# Designing an antibody Fv against a Photorhabdus protein

The target is a protein from Photorhabdus luminescens subsp. laumondii TTO1, genome segment 2/17.

Target sequence: MKHESIQLAREEVNAIIKLILYIKFECEDPGTLIYSSSPLINSALEKMLNMYGYKDDWDKVFSKFLEADKNFVIKRVEYLEKHENSPLDEGIKQQILSNHAYPYKW

Starting Fv, numbered sequentially along each chain: VH: QVQLVQSGAEVKKPGASVKVSCKAFGYIFTRFFIHWVRQAPGQGLEWVGWIFPNSGATNYAQKFQGRVTMTRDTSISTAYMELSRLRSDDTAVYYCARQRLSASYLDIWGQGTMVTVSS VL: DIQMTQSPSSVSASVGDRVTIACRASESIYDNLNWYQQRPGKAPQLLIYAASRLHSGVPSRFSGSGSGTDFTLTINSLQPEDFATYYCQQMDFFSATFGGGTKLEIK

A model of the two together, with the target as the first chain:
Amino acid sequence: MKHESIQLAREEVNAIIKLILYIKFECEDPGTLIYSSSPLINSALEKMLNMYGYKDDWDKVFSKFLEADKNFVIKRVEYLEKHENSPLDEGIKQQILSNHAYPYKW
Amino acid sequence: QVQLVQSGAEVKKPGASVKVSCKAFGYIFTRFFIHWVRQAPGQGLEWVGWIFPNSGATNYAQKFQGRVTMTRDTSISTAYMELSRLRSDDTAVYYCARQRLSASYLDIWGQGTMVTVSS
Amino acid sequence: DIQMTQSPSSVSASVGDRVTIACRASESIYDNLNWYQQRPGKAPQLLIYAASRLHSGVPSRFSGSGSGTDFTLTINSLQPEDFATYYCQQMDFFSATFGGGTKLEIK
Repeated sequence: MKHESIQLAREEVNAIIKLILYIKFECEDPGTLIYSSSPLINSALEKMLNMYGYKDDWDKVFSKFLEADKNFVIKRVEYLEKHENSPLDEGIKQQILSNHAYPYKW
Repeated sequence: QVQLVQSGAEVKKPGASVKVSCKAFGYIFTRFFIHWVRQAPGQGLEWVGWIFPNSGATNYAQKFQGRVTMTRDTSISTAYMELSRLRSDDTAVYYCARQRLSASYLDIWGQGTMVTVSS
Repeated sequence: DIQMTQSPSSVSASVGDRVTIACRASESIYDNLNWYQQRPGKAPQLLIYAASRLHSGVPSRFSGSGSGTDFTLTINSLQPEDFATYYCQQMDFFSATFGGGTKLEIK
């Protein structure tokens, strides 16, 4: 993968983190699942969570999987299975769940 | 009917400790940060710190490091702030207020707890 | 740390007046600026978030504007219940800074 760098202000990084957390854990639009479960978005999120000295604070916040967020993630993936009439292979389903749950540990 | 209800007024002597409670009603307690903000008589608002009830993670303003401890009991949806080695200039109303993880504002405030430190 | 400066520290006005309160940040905070109202003896209440967005239930006579470092709260057609102290606040994920407050008094 070719890498380039940009400079982002702390407030810009915080805005992007808020957007990603909203999509993962609050947005009910099923069309956002491809983003909430995206390994590439997770890779960018990981880098941003490590910026501006907040890594330890974020690690503490996400150290325990919030039950409401866990239930939301599960319901989103199960809704997709029902409406596409396409049961997922269990291994693939666990990968999607894990990606969606990030930064929580699945 | 979302609300935060705080414990009653306290009178303490210098050198003592005080523990104020903040009980949440009408929402998922573990999903919101609880901030503590104080206001000395006739003065402005001063941020003390926050706790994230789900994990118990805390962050304190530098001024209060070493004197403040924030805890919670998720089984009764209650946050606590304990301030030790009290001084007369700790006399203030102490408010709790909530912040949703994906937001940057304090939308619901408790009614405040007056803490008076006098010799 | 970011410093928040409010002006004026107090203002006297009459019912029906238009009042403007200023808030300045020591560095750009983009639109990460909130306004709170505190009536005497009461807890603060959120009025405006993200510089200009009215919180649910806040009357339309309140408005906020600005971005970067300079922000304004405007109250059009002042009502008796608007006599209170107003605070601006910068907030990121993990810390908050309040302005010194502006006390709005009846003339």

All structures and outcomes here are computed predictions, untested by experiment.

## The light-chain loops and heavy CDR-H1 and CDR-H2

Light S95 has no steady contact with the target, so what does S95L do in round 1?

Predicted affinity rises, and S95L joins the running best. The leucine only grazes target R10 and Y54, so its contacts do not readily explain the gain.

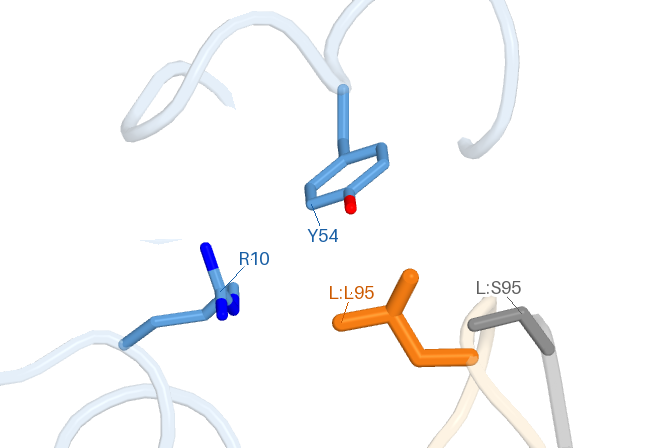
Light S95L beside target R10 and Y54, with the old side chain gray, the new one orange and target residues blue. These views use one predicted model apiece and draw its polar contacts as dashes; some don't hold up in repeat predictions, and the text doesn't count them.

Heavy N54 hydrogen-bonds to the target K64 backbone and rests against L66, while light Y30 lies on target A9, E11 and E12. How do heavy N54Y and light Y30D fare in round 2?

They are predicted to impair binding severely, and the complex cannot be modelled reliably. The tyrosine may be crowded, or the aspartate repelled by the target's glutamates; the pair does not separate these possibilities.

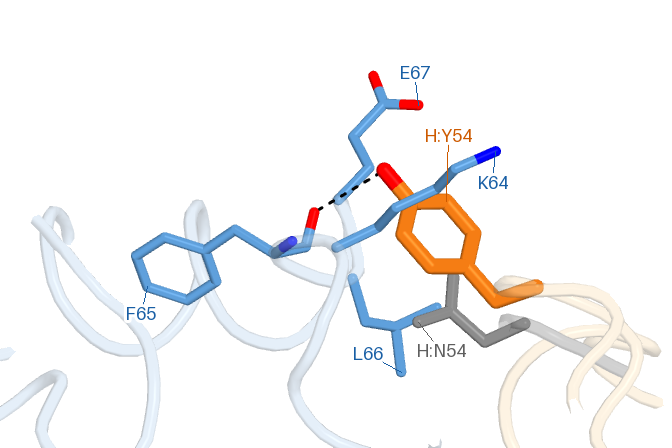
Heavy N54Y with target K64, F65, L66 and E67.

Round 3 tries light L95P. What follows from replacing the leucine that grazes target R10 and Y54?

Predicted affinity falls. Proline makes no steady contact, and although contacts appear elsewhere, light F93 loses its packing against target N14 and W58. Proline's restricted backbone may reshape the loop.

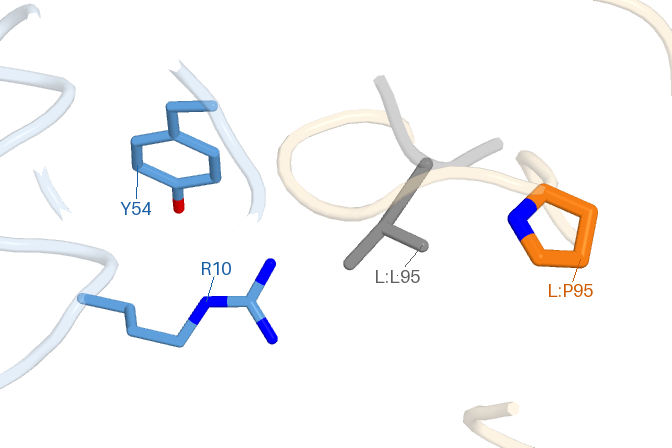
Light L95P with target R10 and Y54.

Heavy N54 meets target K64 and L66, and light F94 nestles against target Y54, D57 and W58. What about heavy N54F with light F94G in round 4?

The pair is far inferior by the score, with no dependable binding arrangement. Lost aromatic packing at light 94 is a plausible cause, though bulk at heavy 54 could contribute.

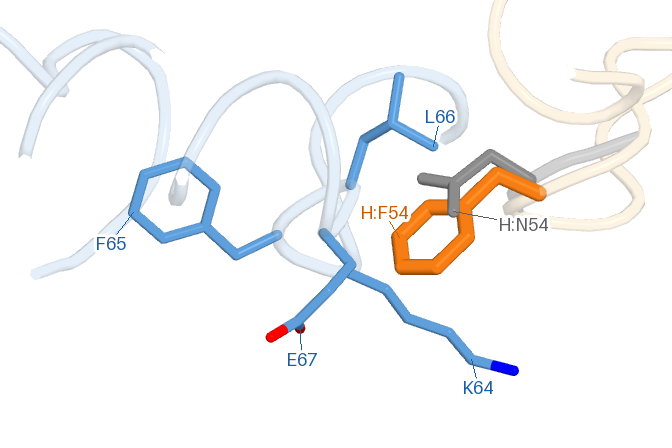
Heavy N54F with target K64, F65, L66 and E67.

Heavy R31 forms a salt bridge with target D69, hydrogen-bonds to the F25 backbone and touches L66 and A68. How does R31W perform in round 5?

It is predicted to be very harmful, leaving the Fv's placement uncertain. Tryptophan lacks arginine's charge and flexibility, which this site probably needs.

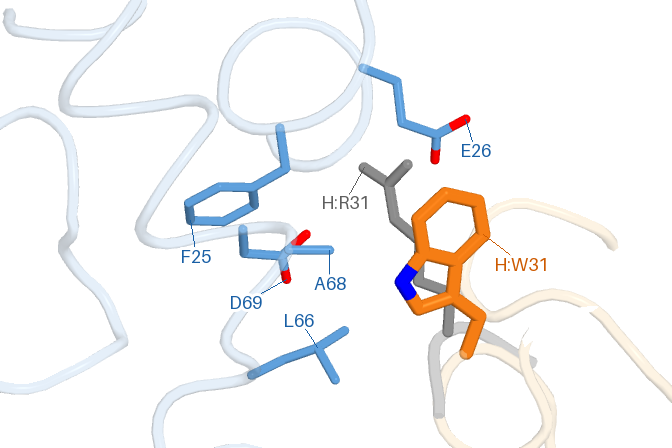
Heavy R31W with target F25, E26, L66, A68 and D69.

Round 6 combines heavy T30S and N54H. With the threonine skimming target L66 and the asparagine meeting K64 and L66, what happens?

Predicted affinity is about level, and the running best stays. Histidine hydrogen-bonds to target D69 and the K64 and L66 backbones, and reaches F65 and Y104. Heavy R31 loses contact with target L66 and A68, perhaps offsetting those gains.

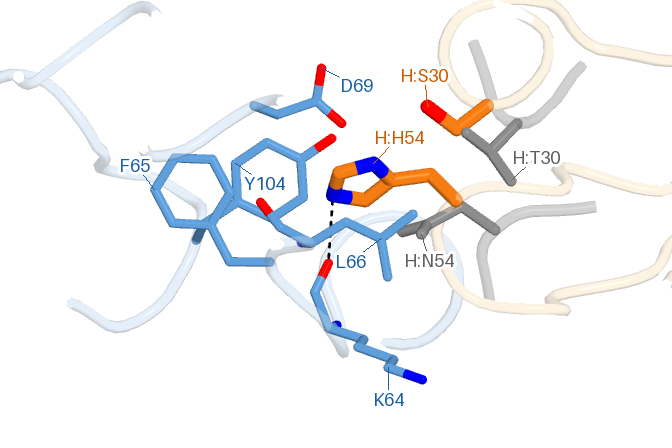
Heavy N54H and T30S with target K64, F65, L66, D69 and Y104.

Heavy S55 hydrogen-bonds to the target K60 backbone. What does lengthening it with S55Q do in round 7?

The substitution is predicted to be harmless, but is not kept. Glutamine bonds to the target K60 and V61 backbones and leans against those residues and K64. The cost of ordering a longer side chain may cancel the benefit.

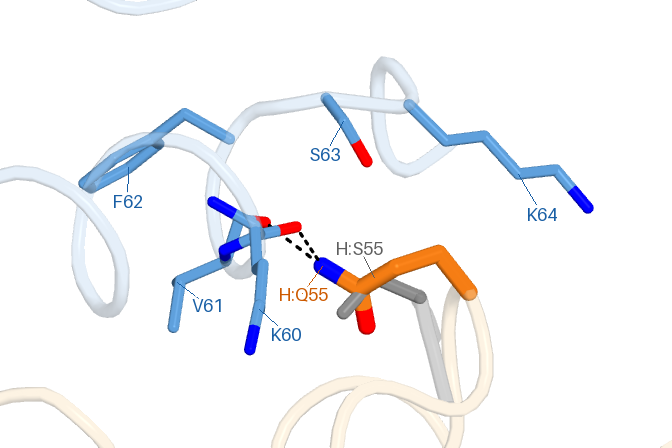
Heavy S55Q with target K60 through K64.

## Around target W58 and V61

Round 8 makes light F94L. How does leucine compare with the ring lying against target Y54, D57 and W58?

It is inferior by the score. Leucine retains only the target Y54 contact, suggesting that a broad, flat ring spans this patch better than a branched chain.

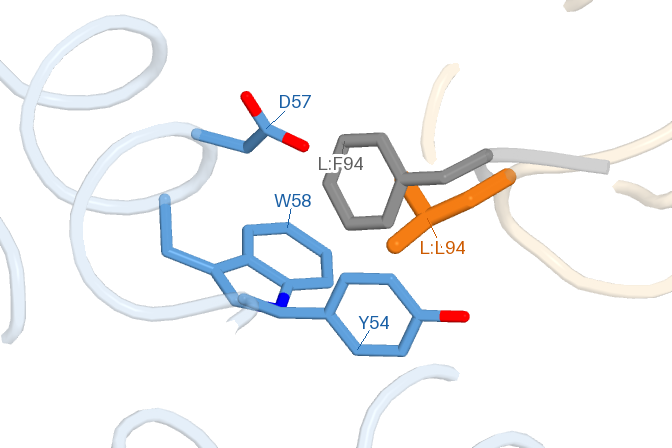
Light F94L with target Y54, D57 and W58.

Heavy L101 touches target L21 and F62, and light F93 sits among target N14, I17, K18 and W58. What do heavy L101N and light F93Y do in round 9?

Predicted affinity falls sharply, and no trustworthy complex emerges. Both substitutions bring polar groups into largely nonpolar packing, so either could be responsible.

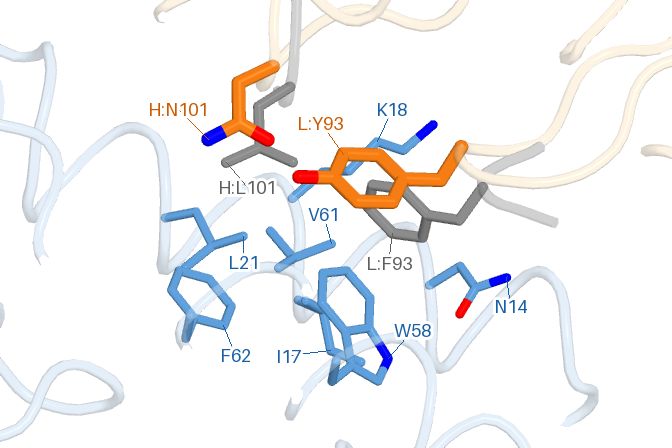
Light F93Y and heavy L101N with target N14, I17, K18, L21, W58, V61 and F62.

Heavy A57 rests against target K60 and V61. How does A57V fare in round 10?

It is predicted to impair binding. Valine keeps target K60 but loses V61, perhaps because its branching prevents a close approach.

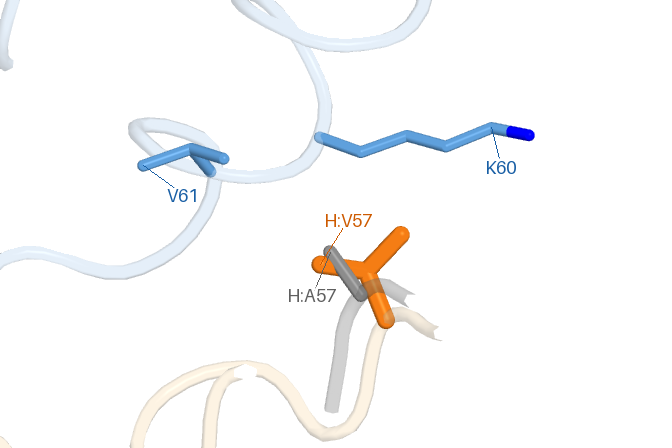
Heavy A57V with target K60 and V61.

Round 11 pairs heavy N54Y, beside target K64 and L66, with light F93Y, among target N14, I17, K18 and W58. What results?

The combination is predicted to be very harmful, again without a reliable structure. Each tyrosine has appeared in another poor pair, which makes both suspect, but neither has been isolated.

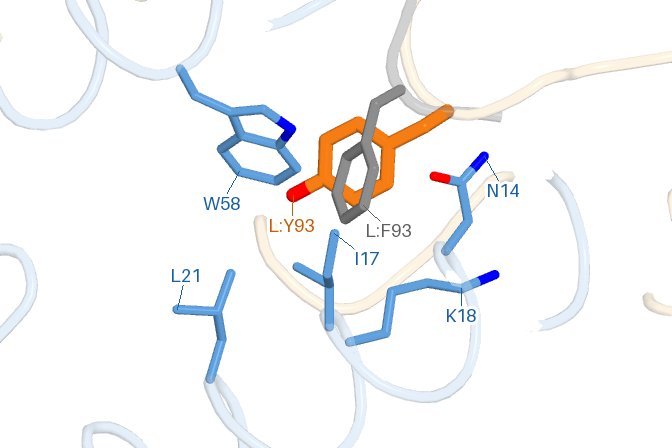
Light F93Y with target N14, I17, K18, L21 and W58.

## Near target E26 and the K64 loop

Heavy F32 has no steady target contact, while heavy N54 bonds to the target K64 backbone and touches L66. What do F32H and N54G do in round 12?

Predicted affinity rises greatly, and both enter the running best. Histidine settles against target E26, while glycine only brushes K64 and L66. Heavy T30 gains a hydrogen bond to target D69, heavy R31 trades target L66 and A68 for F72, and heavy W50 reaches target V61, though heavy L101 leaves target F62. The new histidine contact, a loop freed by glycine, or both may let the heavy chain seat better.

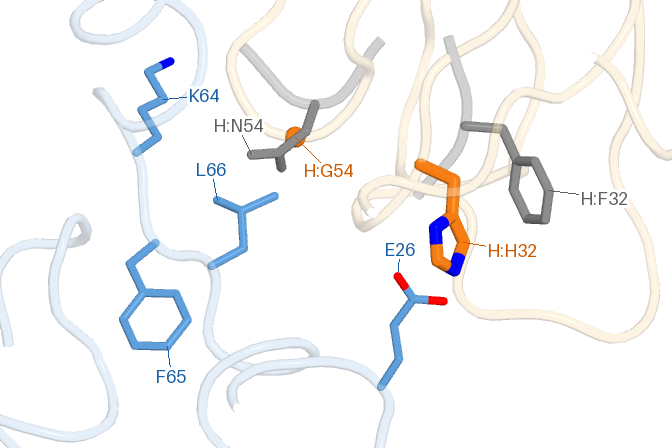
Heavy N54G and F32H with target E26, K64, F65 and L66.

## Along the target's helices

Light D92 forms a salt bridge with target R10 and a hydrogen bond with target Y54. What does D92N do in round 13?

It is predicted to be harmful. Asparagine merely rests against target R10, making neither polar interaction. Since its size is similar, the missing carboxylate probably explains the loss.

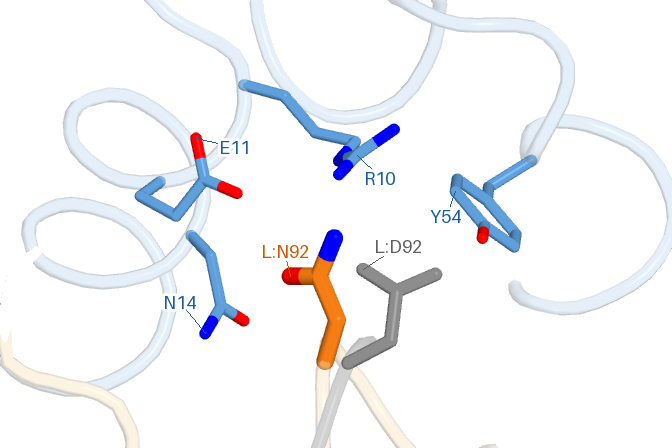
Light D92N with target R10, E11, N14 and Y54.

Round 14 tries light F94G alone. What happens without the ring against target Y54, D57 and W58?

Predicted affinity falls steeply. Glycine scarcely reaches target Y54, and light F93 shifts from target R10 and N14 toward D57 and V61. With leucine's milder loss, this suggests that the penalty grows as more of the ring's surface is removed.

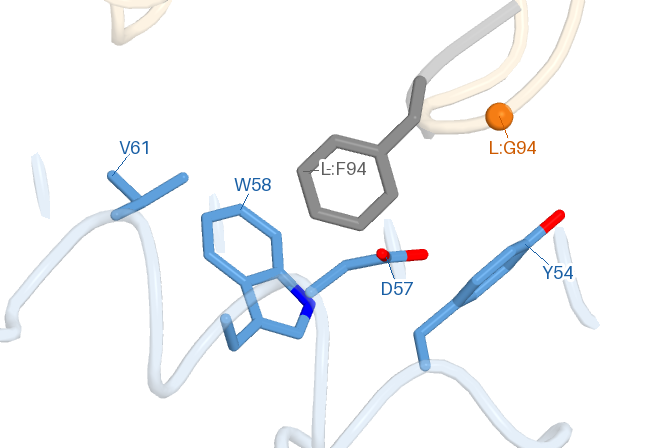
Light F94G with target Y54, D57, W58 and V61.

Heavy Q99 only skims target K18, as light N32 does target E11. How do heavy Q99R and light N32E fare in round 15?

Together they are predicted to improve binding, and both are carried forward. Arginine has no steady target contact, and glutamate just brushes target N14. The benefit may be indirect: heavy S102 gains packing against target L21, and light F93 against target I17 and K18, although hydrogen bonds from heavy A103 and S104 are lost.

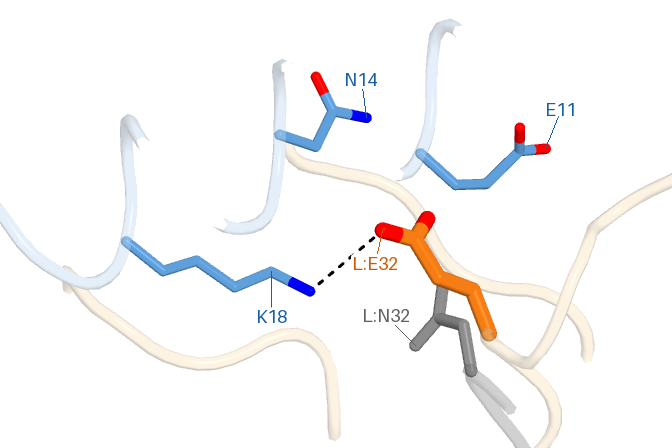
Light N32E with target E11, N14 and K18.

In the running best, heavy A57 touches target K60. What does A57W do in round 16?

The result is inferior by the score. Tryptophan still contacts only target K60, while heavy W50 and S55 lose their hold on target V61. As with valine, extra bulk seems to disturb the fit there.

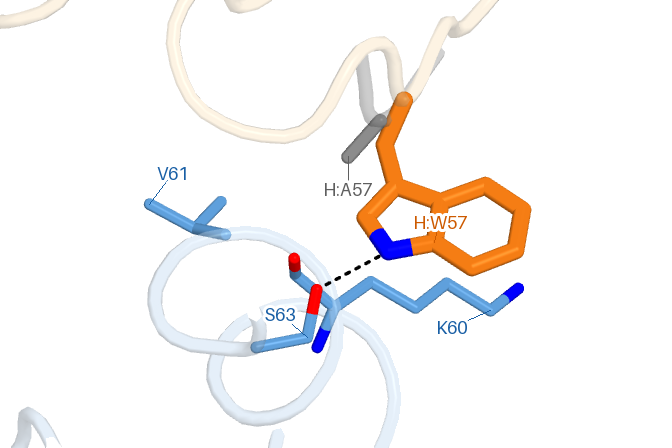
Heavy A57W with target K60, V61 and S63.

## The whole interface

The best design comes from round 15 and carries heavy F32H, N54G and Q99R with light N32E and S95L. Its interface is confidently modelled, and it is predicted to bind far better than the start.

Final sequence: VH: QVQLVQSGAEVKKPGASVKVSCKAFGYIFTRHFIHWVRQAPGQGLEWVGWIFPGSGATNYAQKFQGRVTMTRDTSISTAYMELSRLRSDDTAVYYCARRRLSASYLDIWGQGTMVTVSS VL: DIQMTQSPSSVSASVGDRVTIACRASESIYDELNWYQQRPGKAPQLLIYAASRLHSGVPSRFSGSGSGTDFTLTINSLQPEDFATYYCQQMDFFLATFGGGTKLEIK

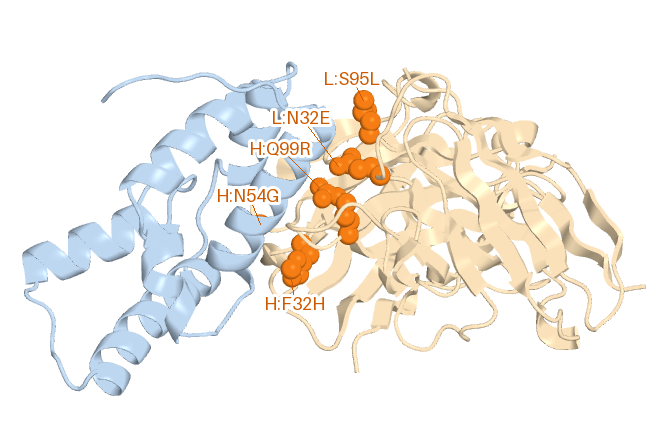
The final complex, with the target pale blue, the binder pale orange and side chains changed from the start as orange spheres.

On the light chain, the predictions favor an aromatic ring at 94 against target Y54, D57 and W58, aspartate at 92 near target R10 and Y54, and leucine over serine or proline at 95. On the heavy chain, they favor arginine at 31 facing target D69 and a small residue at 57. Nonpolar light F93 and heavy L101 also appear important, though that evidence comes from paired substitutions. Heavy H32 with G54, and heavy R99 with light E32, are supported only as pairs.

The predictions disfavor shrinking light 94, enlarging heavy 57, removing the charge at heavy 31 or light 92 and, less certainly, placing phenylalanine or tyrosine at heavy 54.